# Mutating a minibinder against a DUF1642 domain-containing protein

The target was a DUF1642 domain-containing protein, and the sequence used may represent only one of its domains. The site centred on a target loop bearing Asn66, Tyr68, Gly69, Val70 and Ile71, together with nearby helices carrying Asp73, Tyr76, Tyr77, Asn107, Asp110 and Asn111.

Target sequence: MAEKKNNATKSDVAAAQAAQKIPKAEKKPLDKFGKKEVFKASDKVEYTFQFPGTRAAQAILDESKNGYGVIVDSVYYERIMKDVIVEPLGLDLDYWDEHEGYREVMNAADNFLGGLLN

Starting minibinder, 85 residues: SPRYERAARSIRRLLRRNSFFVRRFGEEVLNRIEQMNAEEFVDFLRGLRDEGNRETLAEIAEALAEDPEDNAEGIELIREVLREQ

Predicted complex (target, then binder):
């Protein structure tokens, strides 16, 4: 299980504490921007995820919502394939007509993106 | 209808307890659906069906089926909505 213990709440607290208390000169970004993870699907194909930054990740979520405010998976997964899966390039929904693992890869990418927004 | 009330309760409970669905719906939407009566909630499901969430509804039914004794009416409501077309 490759679950990260990194918590968005902890990151927010660290940033706030740096403003209040720690006179340390360095205010460095958290090590999540551009972070990569390789996911090996059950058909042995490897998919590389890369975190596009919080602003971009939030935009993906917001732009995937319908008028009810609920994410439409086809819109969301197209954005995942465009902006989060960096290898292989050029994936779209039609790719999965020829490759197994659609749900497992989309779930893994979603967990990767959501985990880094926490 | 009492059947719709029980079905709505079953579905709303799953959505709140399952992180996959919490991420898809978001806190604001989950709070809004908790304020709906059963009739409004059924109309909400129809709206999701019509606005691109058919697969999400099917996934909710699959997740409910992991505990079918408690969730039978929720499963059937979703299936009815999907069948109405």
């Amino acid at each position: 299980m490759a679950e990260k213990k990194n918590n968005a709440t902890k990151s927010d607290v660290a940033a706030a504490q740096a403003a209040q208390k720690i006179p340390k000169a360095e205010k460095k970004p958290l090590d999540k921007f551009g972070k990569k993870e390789v996911f090996k699907a059950s058909d042995k194909v490897e998919y590389t995820f890369q975190f596009p930054g919080t602003r971009a990740a939030q935009a993906i979520l917001d732009e995937s919502k319908n008028g009810y405010g609920v994410i439409v998976d086809s819109v969301y997964y197209e954005r995942i394939m465009k902006d989060v899966i960096v290898e292989p390039l050029g994936l779209d929904l039609d790719y999965w007509d020829e490759h197994e693992g659609y749900r497992e890869v989309m779930n893994a990418a979603d967990n990767f993106l959501g985990g880094l927004l926490n | 209808s009492p059947r719709y009330e029980r079905a709505a309760r079953s579905i709303r409970r799953l959505l709140r307890r399952n992180s996959f669905f919490v991420r898809r719906f978001g806190e604001e939407v989950l709070n809004r659906i908790e304020q709906m009566n059963a009739e409004e909630f059924v109309d909400f499901l129809r709206g999701l069906r019509d606005e691109g969430n058919r697969e999400t509804l099917a996934e909710i039914a699959e997740a409910l089926a992991e505990d079918p004794e408690d969730n039978a009416e929720g499963i059937e409501l979703i299936r009815e909505v999907l069948r109405e077309q």

Every structure and binding outcome here was computed, and nothing was measured. A script chose the mutations, all in the binder, and each candidate was compared with the parent sequence, meaning the best design up to that point.

## p.Glu51Asn/p.Thr56Gln

With p.Glu51Asn/p.Thr56Gln, the modelled interface improved. In a binder loop, Asn51 kept the glutamate's backbone hydrogen bond to target Asn66 and its packing against target Tyr68. In helix 5, Thr56 had only grazed the target, whereas the longer Gln56 hydrogen-bonded to target Asp73 and the backbone of target Ile71. Binder Asn53 also settled against target Val70. Neither mutation could be credited alone, and both entered the parent sequence.

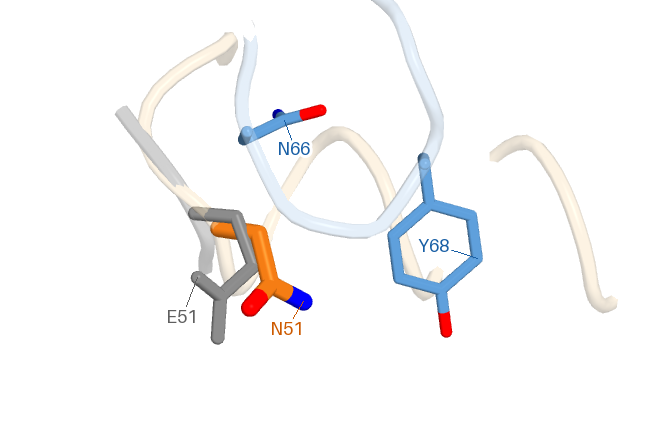
Binder p.Glu51Asn is shown by Asn66 and Tyr68, with the old side chain gray, the new one orange and target residues blue. Each close-up shows one of several predicted models, with close polar atoms joined by dashes; only those that persist from model to model count as bonds in the text.

## p.Glu39Asp

The p.Glu39Asp mutation left predicted binding essentially unchanged. It shortened an acidic side chain in helix 4, and neither version made lasting contact with the target. The parent sequence was retained.

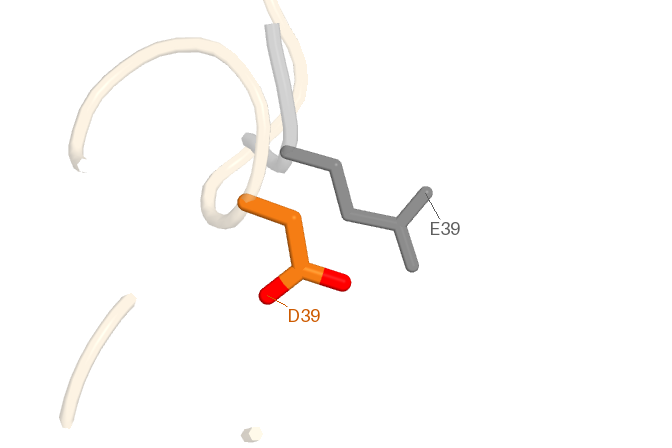
Binder p.Glu39Asp is shown, with no target residue close enough to draw.

## p.Arg24Tyr

The p.Arg24Tyr candidate was a far poorer predicted binder. From helix 2, Arg24 had formed salt bridges with target Asp73 and Asp110, hydrogen-bonded to target Tyr77 and the backbone of target Ile71, and lain against target Ile71 and Tyr76. The variant could not be placed reliably, plausibly because a rigid, neutral ring cannot replace a flexible, positive side chain between acids.

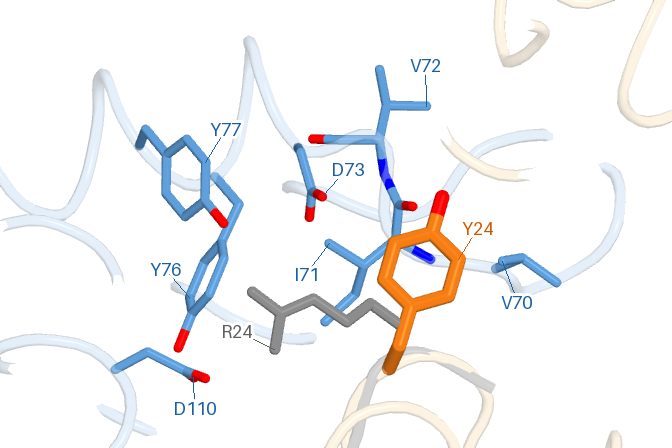
Binder p.Arg24Tyr is overlaid on the parent's pose near target Ile71, Asp73, Tyr76, Tyr77 and Asp110.

## p.Glu59Gln

Introducing p.Glu59Gln was predicted to strengthen binding. In helix 5, Glu59 had held a negative charge close to target Asp73. The similarly sized but neutral glutamine only brushed target Asp73 and Arg103, and binder Arg24 lost its packing against target Tyr76. The gain therefore probably came from relieving repulsion. This candidate became the parent sequence.

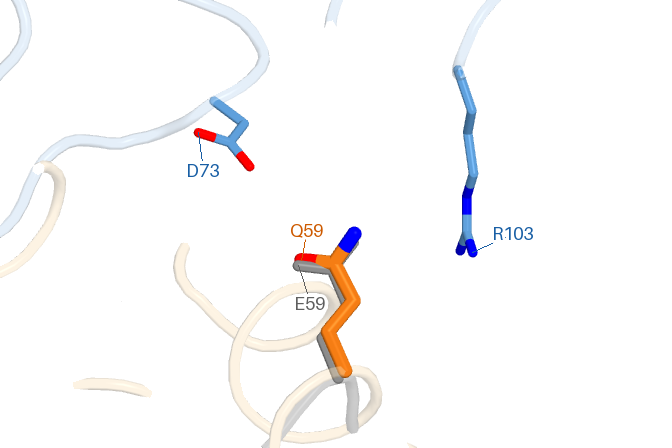
Binder p.Glu59Gln is shown beside target Asp73 and Arg103.

## p.Asn53Asp/p.Glu55Met

The modelled interface deteriorated sharply with p.Asn53Asp/p.Glu55Met. Binder Asn53 had hydrogen-bonded from its loop to target Asn66 and the backbone of target Ile71 while resting on target Val70. In helix 5, Glu55 had formed a salt bridge with target Arg103. No dependable pose emerged for the variant. Aspartate lacks asparagine's side-chain hydrogen-bond donor and methionine cannot form a salt bridge, so either mutation, or both, could have been responsible.

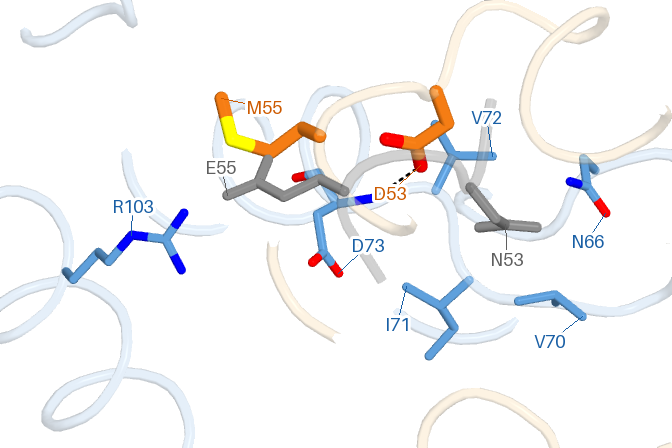
Binder p.Asn53Asp/p.Glu55Met is shown near target Asn66, Val70, Ile71, Asp73 and Arg103.

## p.Asn53Ser

On its own, p.Asn53Ser was predicted to weaken binding greatly. Serine made only glancing contact with target Asn66 and Val70, and asparagine's hydrogen bonds disappeared, as did the bond from binder Gln56 to target Asp73. Although polar, serine was probably too short to bridge the target loop as the amide had.

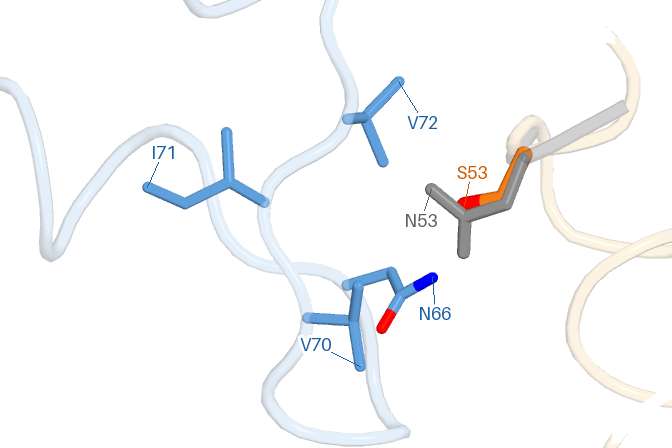
Binder p.Asn53Ser is shown by target Asn66, Val70, Ile71 and Val72, with the parent overlaid on the new pose.

## p.Leu15Ile

The p.Leu15Ile candidate was about as good a predicted binder as the parent sequence, which stayed in place. This helix 1 position had no persistent target contact with either isomer, so altering the branching presumably mattered little to the interface.

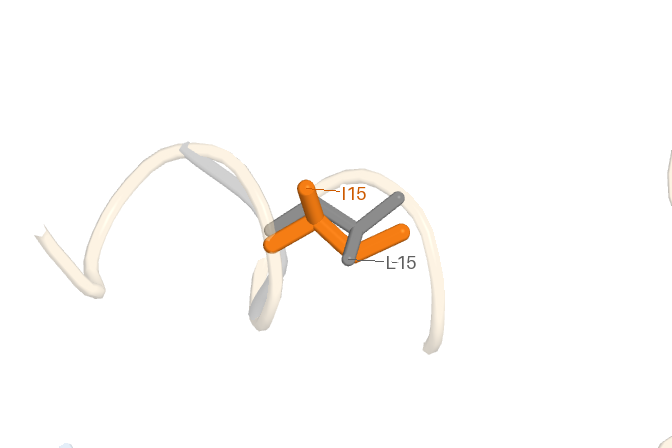
Binder p.Leu15Ile is shown with the parent overlaid on the new pose and no target residue near enough to draw.

## p.Phe20Thr

After p.Phe20Thr, the modelled interface deteriorated. In helix 2, Phe20 had lightly touched target Asp73, Tyr77, Asn107 and Asp110, and the smaller threonine reached only the latter pair. Binder Arg24 regained its packing on target Tyr76, but binder Arg23 lost its packing on target Asp110. The ring may have helped fill this edge of the interface despite its faint contacts.

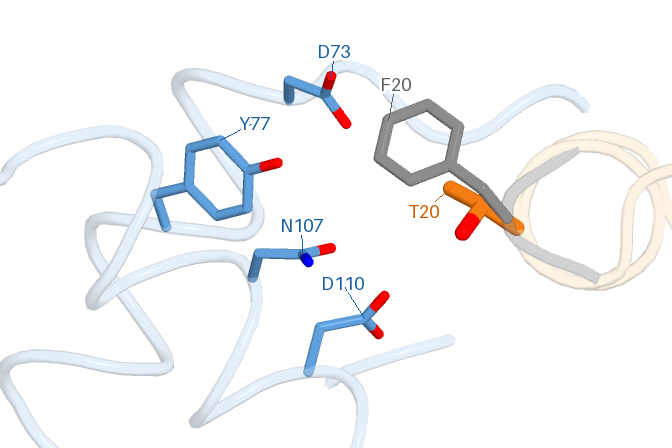
Binder p.Phe20Thr is shown near target Asp73, Tyr77, Asn107 and Asp110.

## p.Arg24Lys

The p.Arg24Lys mutation produced a much poorer predicted binder. Lysine preserved the interactions with target Ile71, Asp73 and Tyr77 but lost the salt bridge to target Asp110, against which binder Arg23 also stopped packing. Positive charge alone was apparently insufficient: arginine's broad guanidinium group can engage separate acids more readily than lysine's compact amine.

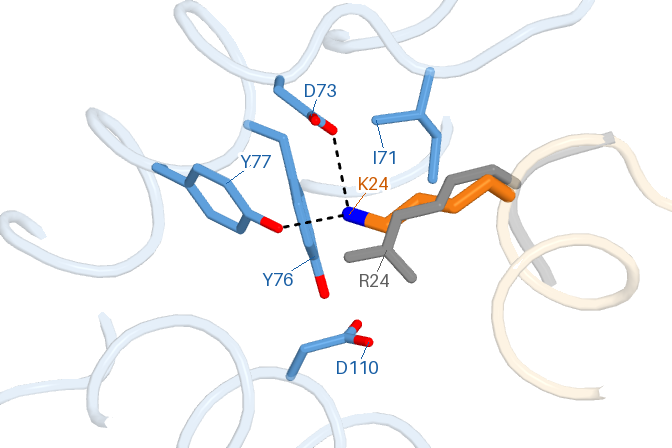
Binder p.Arg24Lys is shown among target Ile71, Asp73, Tyr76, Tyr77 and Asp110, with the parent overlaid on the new pose.

## p.Gly47Asn

With p.Gly47Asn, the modelled interface was neither better nor worse to any clear degree. In helix 4, asparagine leaned on target Tyr68, which glycine had scarcely reached. However, binder Phe44 and Leu48 lost their packing on that ring, as did binder Arg23 on target Asp110. The gain and losses may have cancelled, and the mutation was not kept.

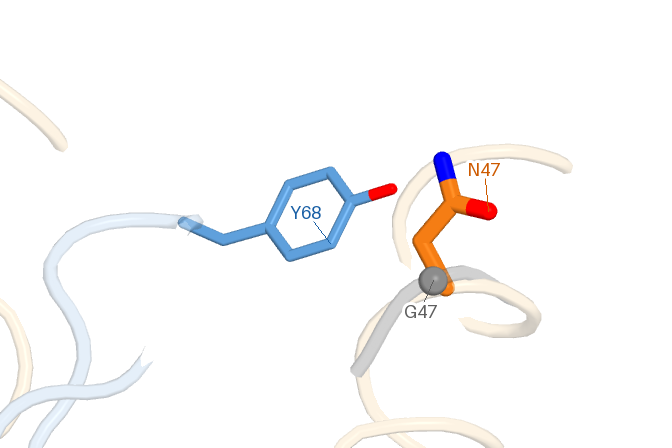
Binder p.Gly47Asn is shown beside target Tyr68.

## p.Asn53Ile

Predicted binding weakened drastically with p.Asn53Ile, and the model offered no trustworthy placement. Isoleucine might suit the neighbouring target Val70, but its side chain cannot hydrogen-bond to target Asn66 or the backbone of target Ile71. Together with the serine result, this suggested a need for both asparagine's reach and its amide chemistry.

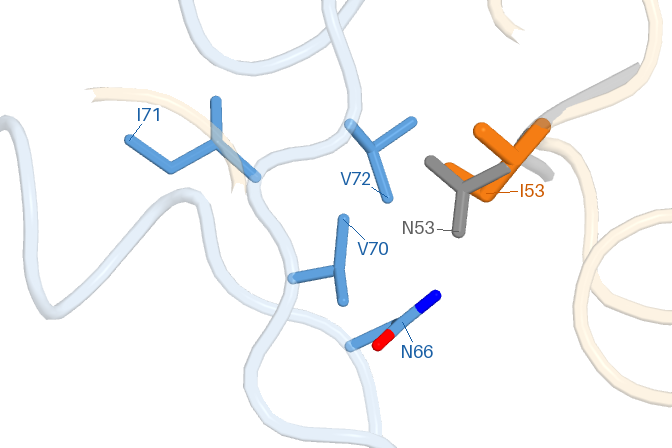
Binder p.Asn53Ile is shown near target Asn66, Val70, Ile71 and Val72.

## p.Phe20Gln

The p.Phe20Gln candidate was a poorer predicted binder. Glutamine exchanged the ring's light contacts for a hydrogen bond to target Asn111, and binder Arg24 again packed on target Tyr76. These additions did not explain the decline. Since threonine had also fared worse, phenylalanine's nonpolar bulk may have been worth more than an extra polar contact.

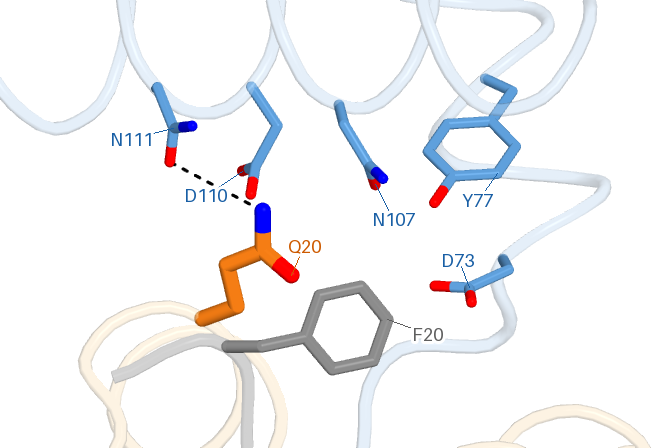
Binder p.Phe20Gln is shown near target Asp73, Tyr77, Asn107, Asp110 and Asn111.

## p.Gln56Glu

The p.Gln56Glu mutation was predicted to weaken binding. Glutamate gave up glutamine's hydrogen bond to the target Ile71 backbone and instead bonded to the backbone of target Asp73, with its negative charge close to that acid. Binder Gln59 gained a hydrogen bond to target Asp73, but repulsion probably outweighed it, echoing the result at binder position 59.

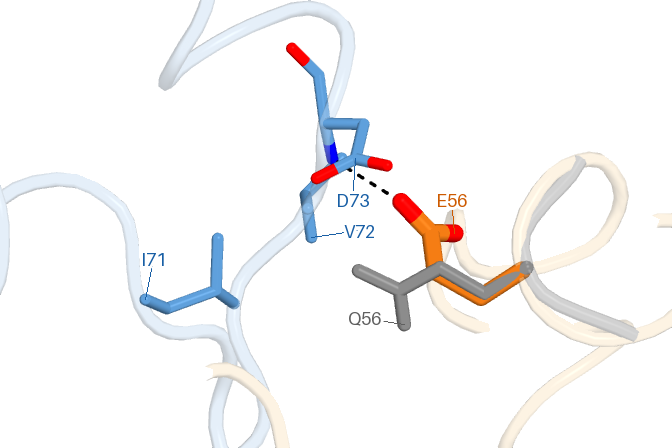
Binder p.Gln56Glu is shown by target Ile71, Val72 and Asp73, with the parent overlaid on the new pose.

## p.Gly47Ser/p.Asn51Ser

The modelled interface held roughly steady under p.Gly47Ser/p.Asn51Ser. Binder Ser47 packed on target Tyr68 while binder Leu48 lost that contact, another apparent trade, and binder Arg24 recovered its packing on target Tyr76. Binder Ser51 still touched target Tyr68 and kept the backbone hydrogen bond to target Asn66, a bond that had now survived different side chains. Neither mutation was carried forward.

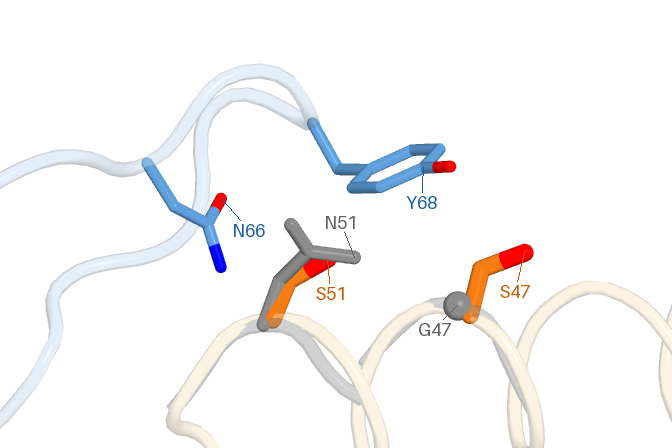
Binder p.Gly47Ser/p.Asn51Ser is shown beside target Asn66 and Tyr68.

## p.Phe25Ile

With p.Phe25Ile, the candidate was a far poorer predicted binder. Isoleucine in helix 2 still rested on target Val70, as phenylalanine had, although binder Leu48 no longer packed on target Tyr68. That small change hardly explained so large a drop. The aromatic ring may have supported the surrounding nonpolar surface in a way the smaller, branched side chain could not.

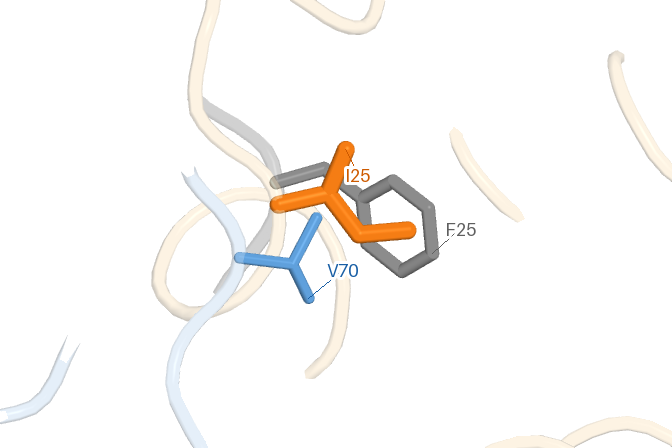
Binder p.Phe25Ile is shown against target Val70, with the parent overlaid on the new pose.

## p.Gln56Leu

The modelled interface improved with p.Gln56Leu. Glutamine's hydrogen bonds to target Ile71 and Asp73 vanished, and leucine merely skimmed target Val70 and Ile71, so the contacts did not account for the gain. Leucine may have suited those nonpolar neighbours or stabilized helix 5, and unlike glutamate it brought no charge near target Asp73. This candidate became the parent sequence.

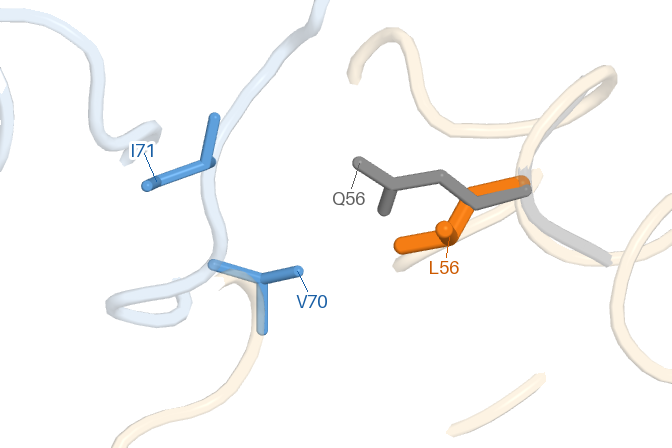
Binder p.Gln56Leu is shown by target Val70 and Ile71, with the parent overlaid on the new pose.

## p.Phe25Asp

The p.Phe25Asp mutation was predicted to weaken binding severely, leaving no reliable pose. A small, charged side chain replaced the ring that had covered target Val70. Burying a carboxylate against a hydrocarbon is costly, and the earlier isoleucine result suggested that losing the ring's size and shape also mattered.

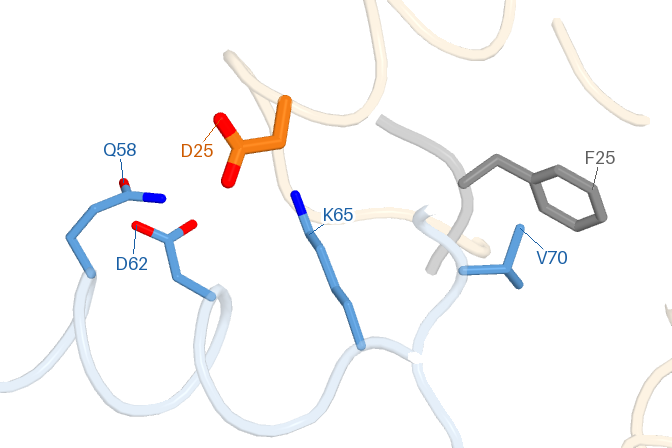
Binder p.Phe25Asp is overlaid on the parent's pose near target Gln58, Asp62, Lys65 and Val70.

## p.Leu48Ala

Under p.Leu48Ala, the modelled interface deteriorated greatly, and the binder could not be positioned with confidence. From helix 4, Leu48 had reached target Tyr68 and Val70. Alanine's methyl group probably left a gap over that nonpolar patch, and it may also have loosened the binder's own packing.

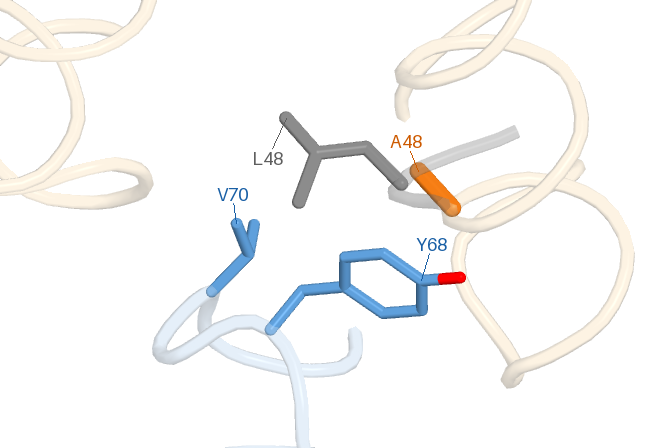
Binder p.Leu48Ala is shown near target Tyr68 and Val70.

## The final design and what the target favored

The best design carried p.Glu51Asn/p.Thr56Leu/p.Glu59Gln, with position 56 having passed through glutamine. It was a far better predicted binder than the starting sequence, and its interface was modelled with confidence.

Final sequence: SPRYERAARSIRRLLRRNSFFVRRFGEEVLNRIEQMNAEEFVDFLRGLRDNGNRELLAQIAEALAEDPEDNAEGIELIREVLREQ

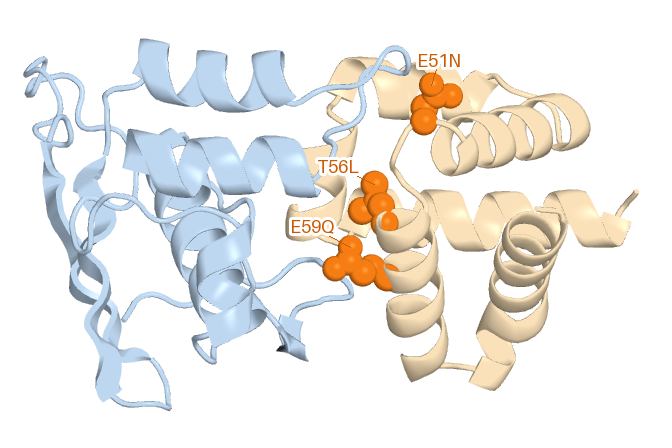
The whole final complex is shown with the target pale blue, the binder pale orange and side chains that differ from the start as orange spheres.

The predictions favored arginine at binder position 24, bridging target Asp73 and Asp110, and asparagine at 53, hydrogen-bonding to target Asn66 and the Ile71 backbone. They also favored substantial nonpolar side chains against the target loop: binder Phe25 on target Val70, and binder Leu48 on target Tyr68 and Val70. Binder Arg23, Val29 and Phe44 contacted the target too, but were never varied.

Around this centre, the predictions preferred phenylalanine at binder position 20, leucine at 56 and neutral glutamine at 59, while positions 15, 39, 47 and 51 tolerated the substitutions tried. They argued against placing acids beside target Asp73, shrinking the nonpolar anchors, and assuming that a similar side chain or an extra hydrogen bond would preserve the fit.